How does a binder grip a surface where greasy side chains sit among charges of both signs? Covering a nonpolar patch usually pays, but covering a nearby charge costs energy unless something replaces its water. That is the problem at this site on an XRE family transcriptional regulator from Clostridium, and the binder facing it is a nanobody of 125 residues.

The target sequence, possibly one domain of the protein: MHIIKFKIKELIDKYMLSQRKVAIECNIRPSTLKMYVDNSIQRINKEDLQNLYNFFHKLDDRIIVSDIVEFIEE

The starting nanobody: QVQLVESGGGVVQPGRSLRLSCAASGSIYILLEMGWYRQAPGKQRELVASIFVSRGVINYADSVKGRFTISRDNSKNTMYLQMNSLKPEDTAVYYCYADVIIRTPSGPLRAQDYWGQGTQVTVSS

Structure prediction before any mutation:
């Protein structure tokens, strides 16, 4: 069975960012960003994914979708 | 290295205006946020106003809304705080703040906060 895993915590830690700053930069409510970070989000917003990808891709143009979110075998 | 230089503080009478400036210089890869904090004697440092550069999101403390205006010169890494209708309660040391992405000496990028030395604003009769 495959499950969805967000890797946003790893990206935030890599660049020594804060959740608050990333939430503002990506136009995501802080509580919603925390759910992505904790992998507790129940509904995935398309615009959230686009904004997260665009923000981190600006820091490193080798960032791909699997750096943001992937399906992993449980 | 990144340096922040504030200017424009001083002593003024209540109801008057001041304009603070903050110039950021040095090796900045991406400027994320600039803003102003203030600290009055015996009080904790508090946010006054900030601007998030990429989206132009501006935040103000409730106590200054309608009186203070933050702006930035897009051609420069310089930020301004126009302070109108000043009150004795606005008396504080005002600190410029910037959150930036820098390239470390070892190569990786990282976020880093920088602070100015502060400029005194005194509002008194």
């Amino acid at each position: 069975m495959h499950i969805i895993k967000f890797k946003i915590k790893e990206l935030i830690d890599k660049y020594m960012l804060s959740q608050r700053k990333v939430a503002i930069e990506c136009n995501i409510r802080p509580s919603t960003l925390k759910m992505y970070v904790d992998n507790s989000i129940q509904r995935i917003n398309k615009e959230d994914l686009q904004n997260l990808y665009n923000f981190f891709h600006k820091l490193d143009d080798r960032i791909i979708v699997s750096d943001i979110v992937e399906f992993i075998e449980e | 290295q990144v340096q922040l230089v504030e200017s424009g503080g001083g002593v003024v009478q209540p109801g008057r205006s001041l304009r603070l400036s903050c110039a950021a210089s040095g090796s900045i890869y991406i400027l994320l946020e600039m803003g102003w904090y203030r600290q009055a004697p015996g009080k904790q440092r508090e946010l006054v106003a900030s601007i998030f550069v990429s989206r132009g999101v501006i935040n103000y403390a409730d106590s200054v809304k309608g009186r203070f205006t933050i702006s930035r010169d897009n051609s420069k890494n310089t930020m301004y705080l126009q302070m109108n209708s000043l009150k004795p309660e606005d008396t504080a040391v005002y600190y410029c703040y910037a959150d930036v992405i820098i390239r470390t000496p070892s190569g990786p990028l990282r976020a880093q906060d920088y602070w100015g030395q502060g400029t005194q604003v005194t509002v008194s009769s």

Residues are numbered sequentially along each chain, without an antibody numbering scheme. All structures and binding effects here come from computation, and none has been measured.

The target's helices present K14, Y15, R20, K21, I24, E25, F55, K58 and L59, while its loops add M16, L17 and N27. The nanobody meets them with its three binding loops. CDR1 reaches target K21 and K58, CDR2 lies along the stretch from K21 to N27, and CDR3 touches Y15 through L17, K21 and L59. Each trial alters the best design so far, called the parent, and is judged against it.

Trial 1 makes the CDR3 substitution A111->V in the binder, which is predicted to weaken binding greatly. The parent's alanine rests against target L17 and forms a backbone-to-backbone hydrogen bond with target Y15. With valine, no reliable bound arrangement emerges. Backbone pairing holds two chains close together, so a side chain that branches right beside the backbone may not fit.

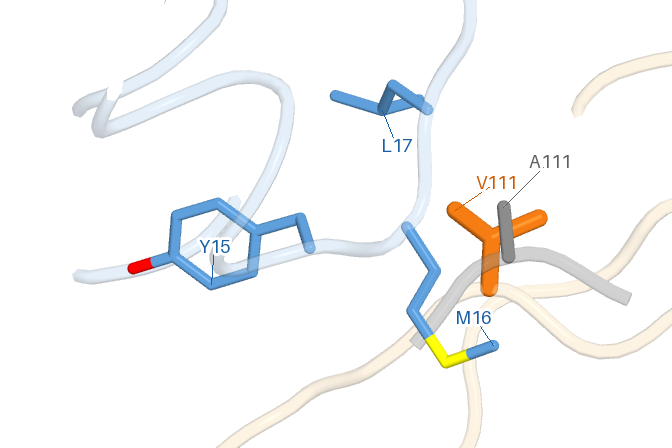
Binder A111->V beside target Y15, M16 and L17, with the old side chain in gray, the new one in orange and target residues in blue. Throughout, dashed lines are the polar contacts of just the one model drawn; the text follows the consensus of the predictions, so the two can differ.

Trial 2 tries Y29->D in CDR1, and the variant's predicted affinity decreases. The tyrosine only grazes target K58 and L59. An aspartate might look like a partner for that lysine, yet the variant cannot be placed on the target with confidence. Such light contacts do little to explain the loss.

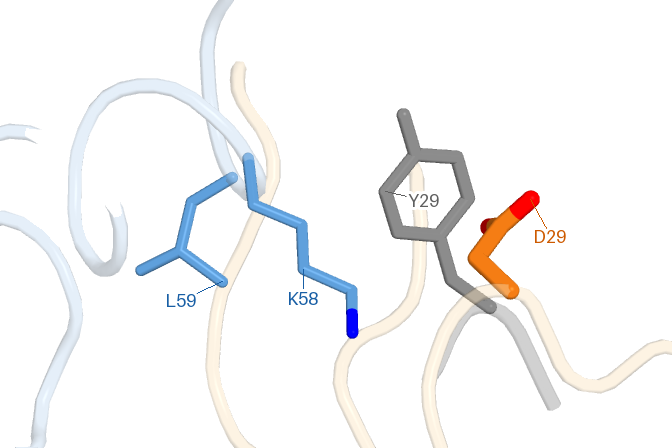
Binder Y29->D near target K58 and L59.

Trial 3 is A111->S, and its computed effect on binding is about neutral. Serine keeps both the backbone hydrogen bond to target Y15 and the packing against L17. Set beside valine, this suggests that size matters more here than polarity. The parent keeps its alanine.

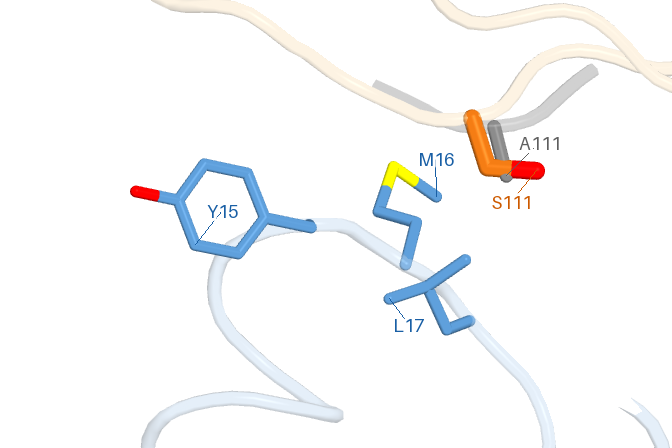
Binder A111->S with target Y15, M16 and L17.

In trial 4, I101->P in CDR3 is expected to make the binder far inferior to the parent. Isoleucine makes a nonpolar contact with target L59, whereas the proline variant has no dependable binding geometry. Proline both shortens the side chain's reach and restricts the backbone, and either could be responsible.

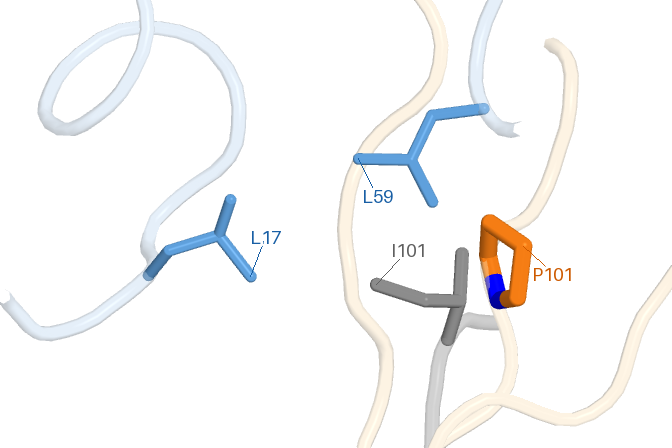
Binder I101->P next to target L17 and L59.

Trial 5 combines S54->N in CDR2 with D99->S in CDR3, and according to the prediction, this variant binds better than the parent. Binder S54 hydrogen-bonds to target E25, while its replacement merely brushes E25 and K58. Binder D99 forms a salt bridge with target K21, while serine simply lies against that lysine. Elsewhere, binder E33 gains a salt bridge to target R20.

Exposed polar pairs compete with water, so giving some up may cost little if the interface settles more comfortably. Neither substitution can be credited alone, and both pass into the new parent.

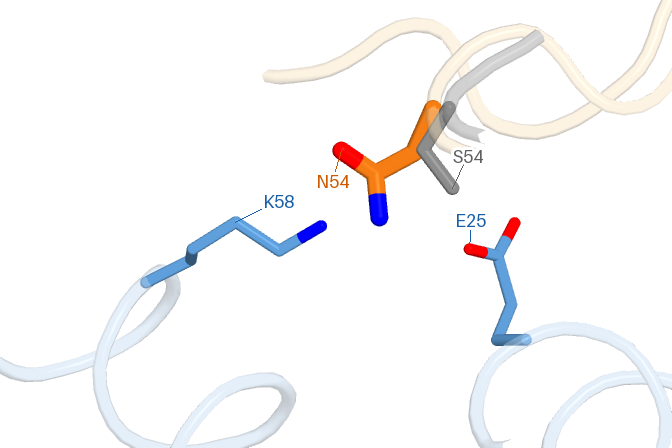
Binder S54->N near target E25 and K58.

Trial 6 puts E33->Q in CDR1 and R55->K in CDR2, a pair predicted to weaken binding sharply. In the parent, E33 pairs with target R20, and R55 lies along target E25 and N27. The variant's placement is uncertain. Both swaps look conservative, but glutamine removes a charge and lysine lacks arginine's flat, hydrogen-bonding tip. Their effects cannot be separated here.

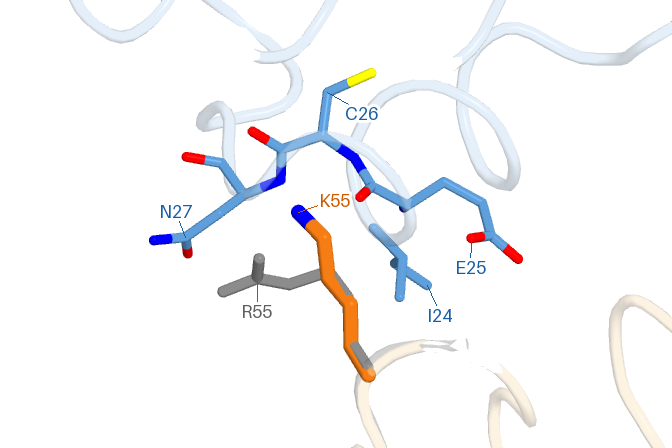
Binder R55->K, overlaid on the parent's pose, with target I24, E25, C26 and N27.

With S99->V in trial 7, the modelled affinity falls steeply. Serine sits against target K21, and valine yields no convincing complex. Although a lysine's carbon stem can accept nonpolar neighbors, this spot may lack room for a branched one, or may need the hydroxyl.

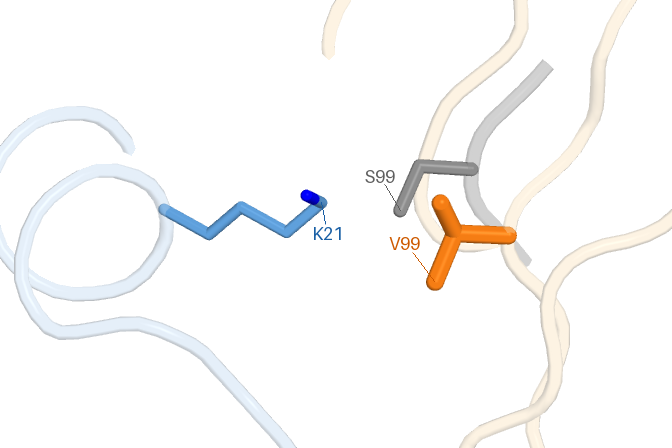
Binder S99->V beside target K21.

Trial 8 pairs F52->I with N54->H, both in CDR2, and the computed effect is strongly unfavorable. Binder F52 spreads over target K21, I24 and E25, while binder N54 only skims E25 and K58. The variant's contacts cannot be assigned reliably. Losing the broad phenyl ring is a plausible cause, but the histidine could contribute too.

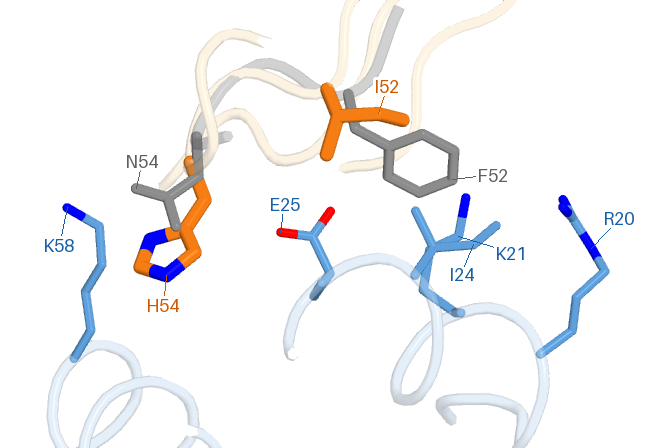
Binder F52->I and N54->H among target R20, K21, I24, E25 and K58.

In trial 9, L32->N in CDR1 is expected to leave the binder much poorer than the parent. Leucine is just within reach of target L17, E25 and F55, and with asparagine the model finds no clear way to bind. Those faint contacts hardly account for so large a loss. Leucine may support its own loop, or occupy a place too sheltered for an amide.

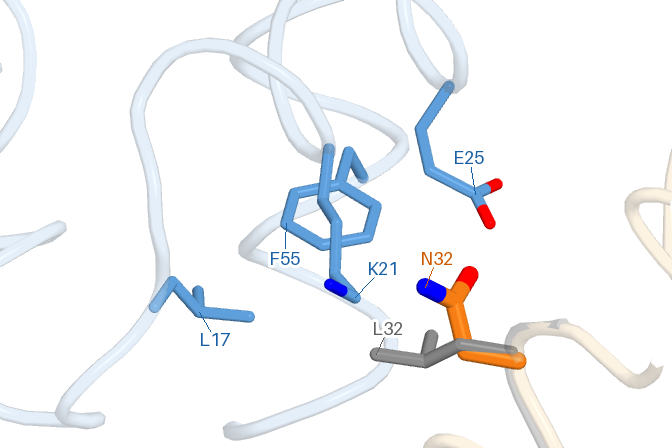
Binder L32->N, overlaid on the parent's pose, with target L17, K21, E25 and F55.

Trial 10 introduces V57->R in CDR2, and the prediction has it binding worse than the parent. Valine meets target I24, one nonpolar side chain against another, while the arginine variant has no well-defined position on the target. A long, charged side chain is probably a poor match for that isoleucine.

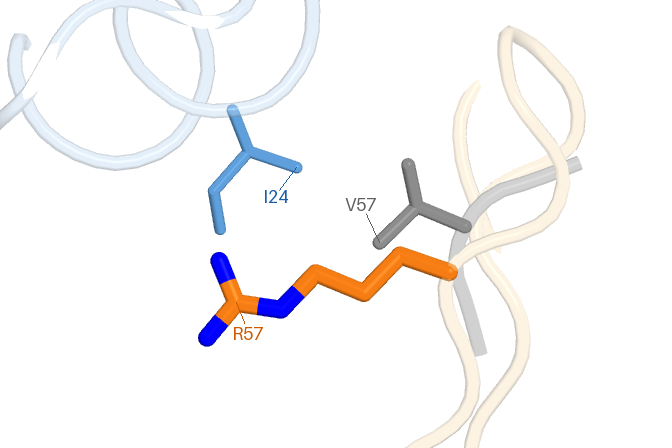
Binder V57->R next to target I24.

Trial 11 makes the CDR2 substitution F52->L, which is predicted to weaken binding severely. The ring's packing across target K21, I24 and E25 gives way to an unresolved interface. This time position 52 changes alone. Because leucine is also hydrophobic, the result suggests that the ring's breadth or flatness is what counts.

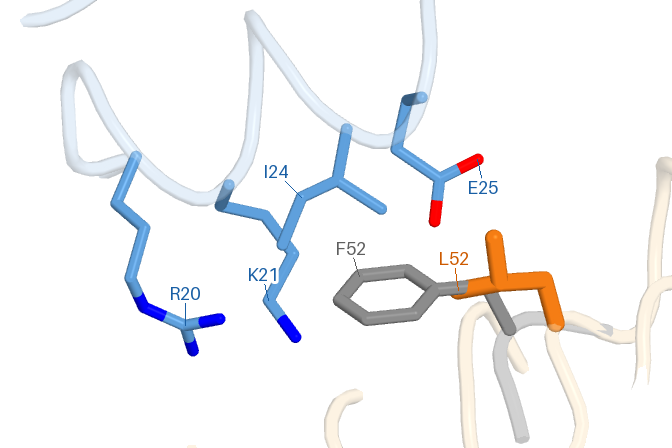
Binder F52->L facing target R20, K21, I24 and E25.

For I30->M in CDR1, trial 12, the predicted affinity increases. Isoleucine packs against target K58, and methionine reaches both K58 and L59. Next door, binder Y29 gains a hydrogen bond to the backbone of K58 and settles against L59, although binder E33 loses its salt bridge to target R20. The longer, unbranched side chain seems to let this part of CDR1 fit more closely. M30 joins the parent.

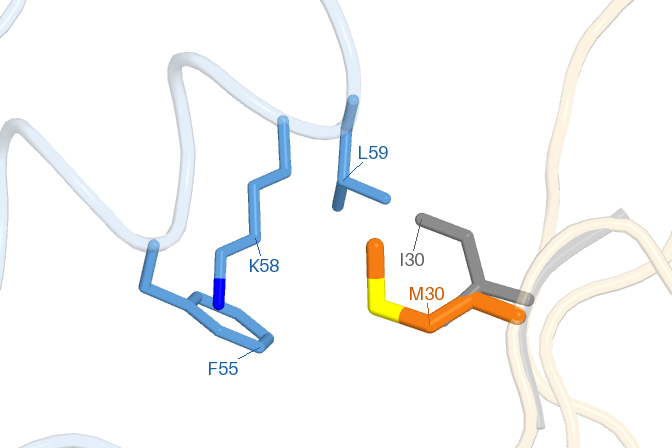
Binder I30->M with target F55, K58 and L59.

Trial 13 is S99->M, and its modelled effect on binding is highly unfavorable. Methionine touches target K21 just as serine does, but binder Y29 loses its hydrogen bond to the backbone of target K58. Extra bulk in CDR3 may nudge the binder enough to disturb CDR1, so keeping a local contact is no guarantee of keeping the fit.

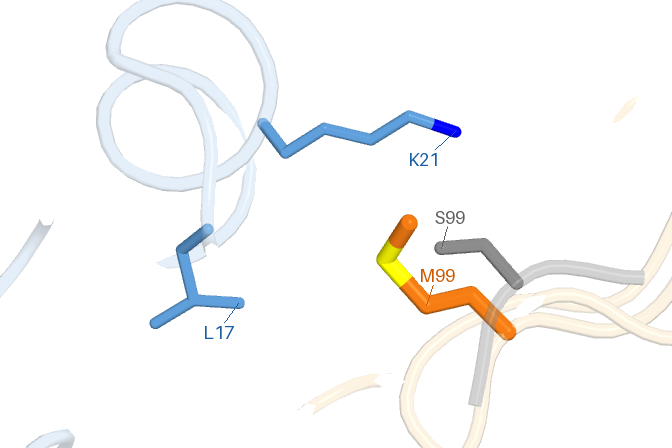
Binder S99->M near target L17 and K21.

In trial 14, N54->Y is expected to leave the binder on par with the parent. In place of asparagine's glancing contacts, tyrosine packs against target E25, F55 and K58, hydrogen-bonds to the backbone of F55, and uses its own backbone to bond with E25. The backbone of binder R55 also bonds to E25.

Meanwhile, binder Y29 moves its hydrogen bond from the backbone of target K58 to that of L59 and stops packing against L59, and binder S99 loses its packing with target K21. Gains and losses apparently cancel, and the parent retains N54.

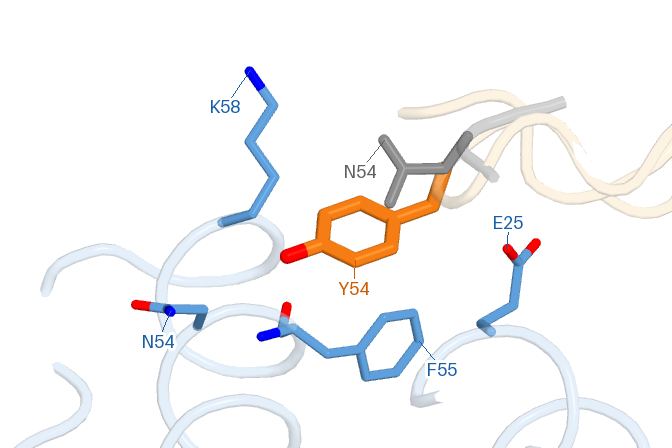
Binder N54->Y with target E25, F55, K58 and the target's own N54.

Trial 15 tests F52->W, and according to the prediction, the variant binds better than the parent. Tryptophan covers the same target residues as phenylalanine, K21, I24 and E25, and binder L32 now rests against E25. Target K21 loses a salt bridge with binder E33, a hydrogen bond with binder Y97 and its packing with binder S99. The larger ring may outweigh these losses by covering more of I24 and the carbon stems of its charged neighbors. W52 is carried forward.

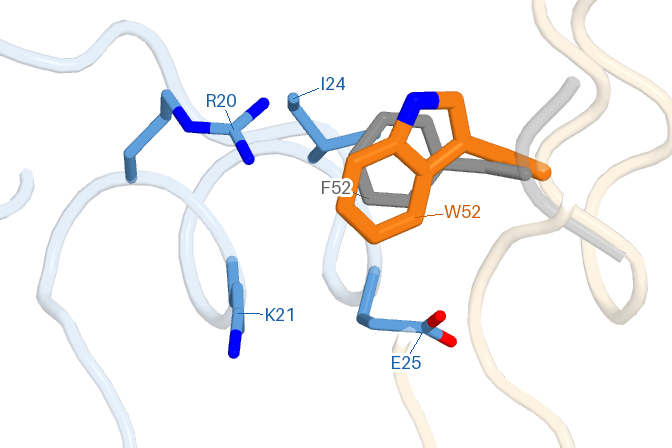
Binder F52->W facing target R20, K21, I24 and E25.

Trial 16 places W52->V in CDR2, which is predicted to weaken binding markedly. Valine still reaches target I24 but misses K21 and E25. Hydrogen bonds present in the tryptophan parent also vanish, from binder N54 to target E25 and from binder S99 to target K21. This fits the other results at position 52, where an aromatic face appears to span a surface that aliphatic side chains cannot.

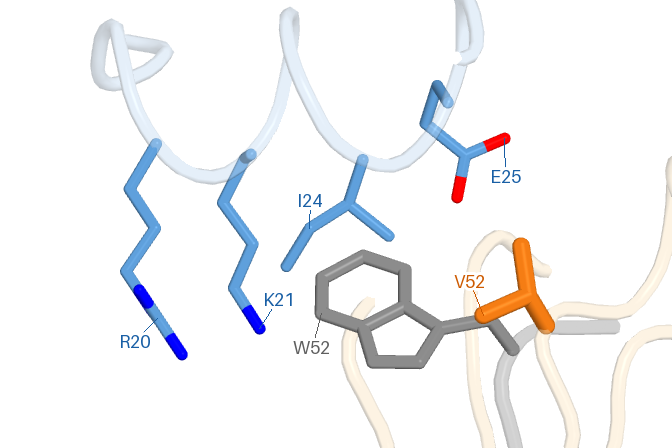
Binder W52->V facing target R20, K21, I24 and E25.

With S99->N in trial 17, the computed affinity drops a long way. The parent's serine hydrogen-bonds to target K21. Asparagine could in principle do likewise, yet it gives no trustworthy complex. With valine and methionine also faring badly, limited space is a reasonable inference. The starting aspartate is about as large as asparagine, but its charge may have compensated by pairing with K21.

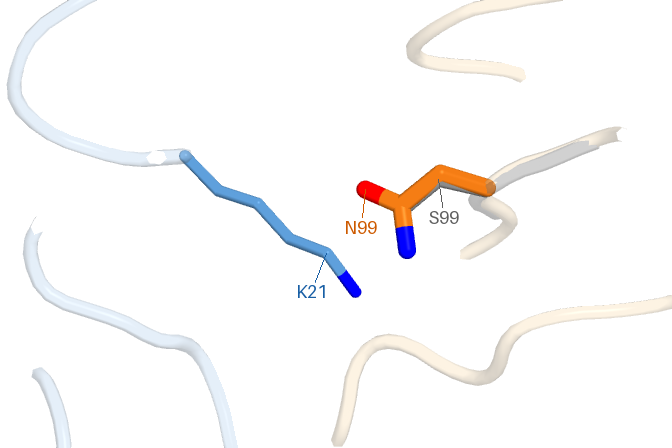
Binder S99->N, overlaid on the parent's pose, beside target K21.

Trial 18 is L109->F in CDR3, and its predicted effect on binding is unfavorable. Phenylalanine lies against target Y15 and L59, as leucine does, but binder M30 loses its packing with L59. The ring may crowd a patch that CDR1 and CDR3 share, and the parent keeps its leucine.

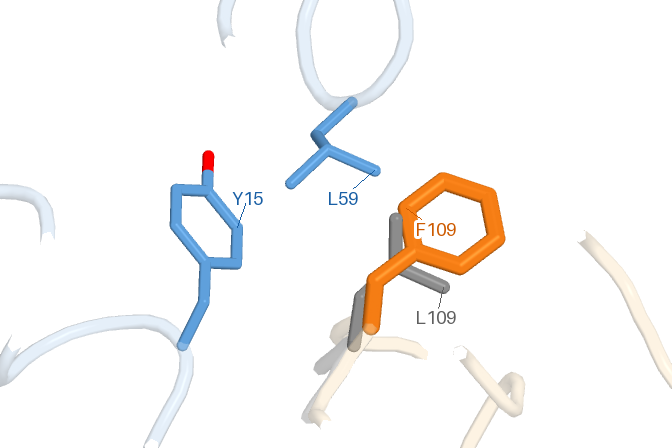
Binder L109->F with target Y15 and L59.

The best design overall comes from trial 15 and carries I30->M, F52->W, S54->N and D99->S. It is predicted to bind far better than the starting nanobody, and its interface is modelled with confidence.

Its sequence: QVQLVESGGGVVQPGRSLRLSCAASGSIYMLLEMGWYRQAPGKQRELVASIWVNRGVINYADSVKGRFTISRDNSKNTMYLQMNSLKPEDTAVYYCYASVIIRTPSGPLRAQDYWGQGTQVTVSS

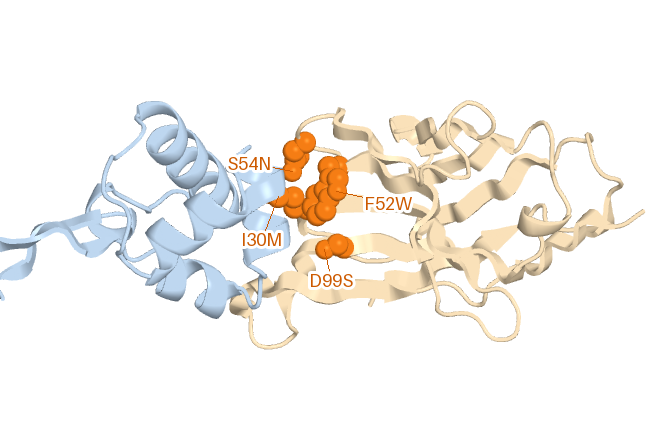
The whole final complex, with the target in pale blue, the binder in pale orange and the side chains that differ from the start as orange spheres.

For this target, the predictions favor a broad aromatic side chain at binder position 52, lying across target K21, I24 and E25, with tryptophan ahead of phenylalanine. Around target K58 and L59, they favor nonpolar side chains that can share the space: methionine at 30, isoleucine at 101 and leucine at 109, with binder Y29 bonding to the backbone of K58. Two CDR3 positions do best when small. Alanine or serine at 111 preserves backbone pairing with target Y15, and serine at 99 offers a hydroxyl to target K21.

The favored design also gives the target's charges partners. In the final model, binder E33 again forms a salt bridge with target R20, and binder D113 forms one with K21. Binder N54 hydrogen-bonds to target E25, though tyrosine does about as well in the parent where it is tried, and binder R55 bonds to target N27 and the backbone of I24.

The predictions argue against aliphatic replacements at binder position 52, added bulk at 99, 109 or 111, proline at 101, and changing E33 and R55 together. They also disfavor the polar or charged replacements tried for Y29, L32 and V57, so even a residue making only light contact with the target can be worth keeping.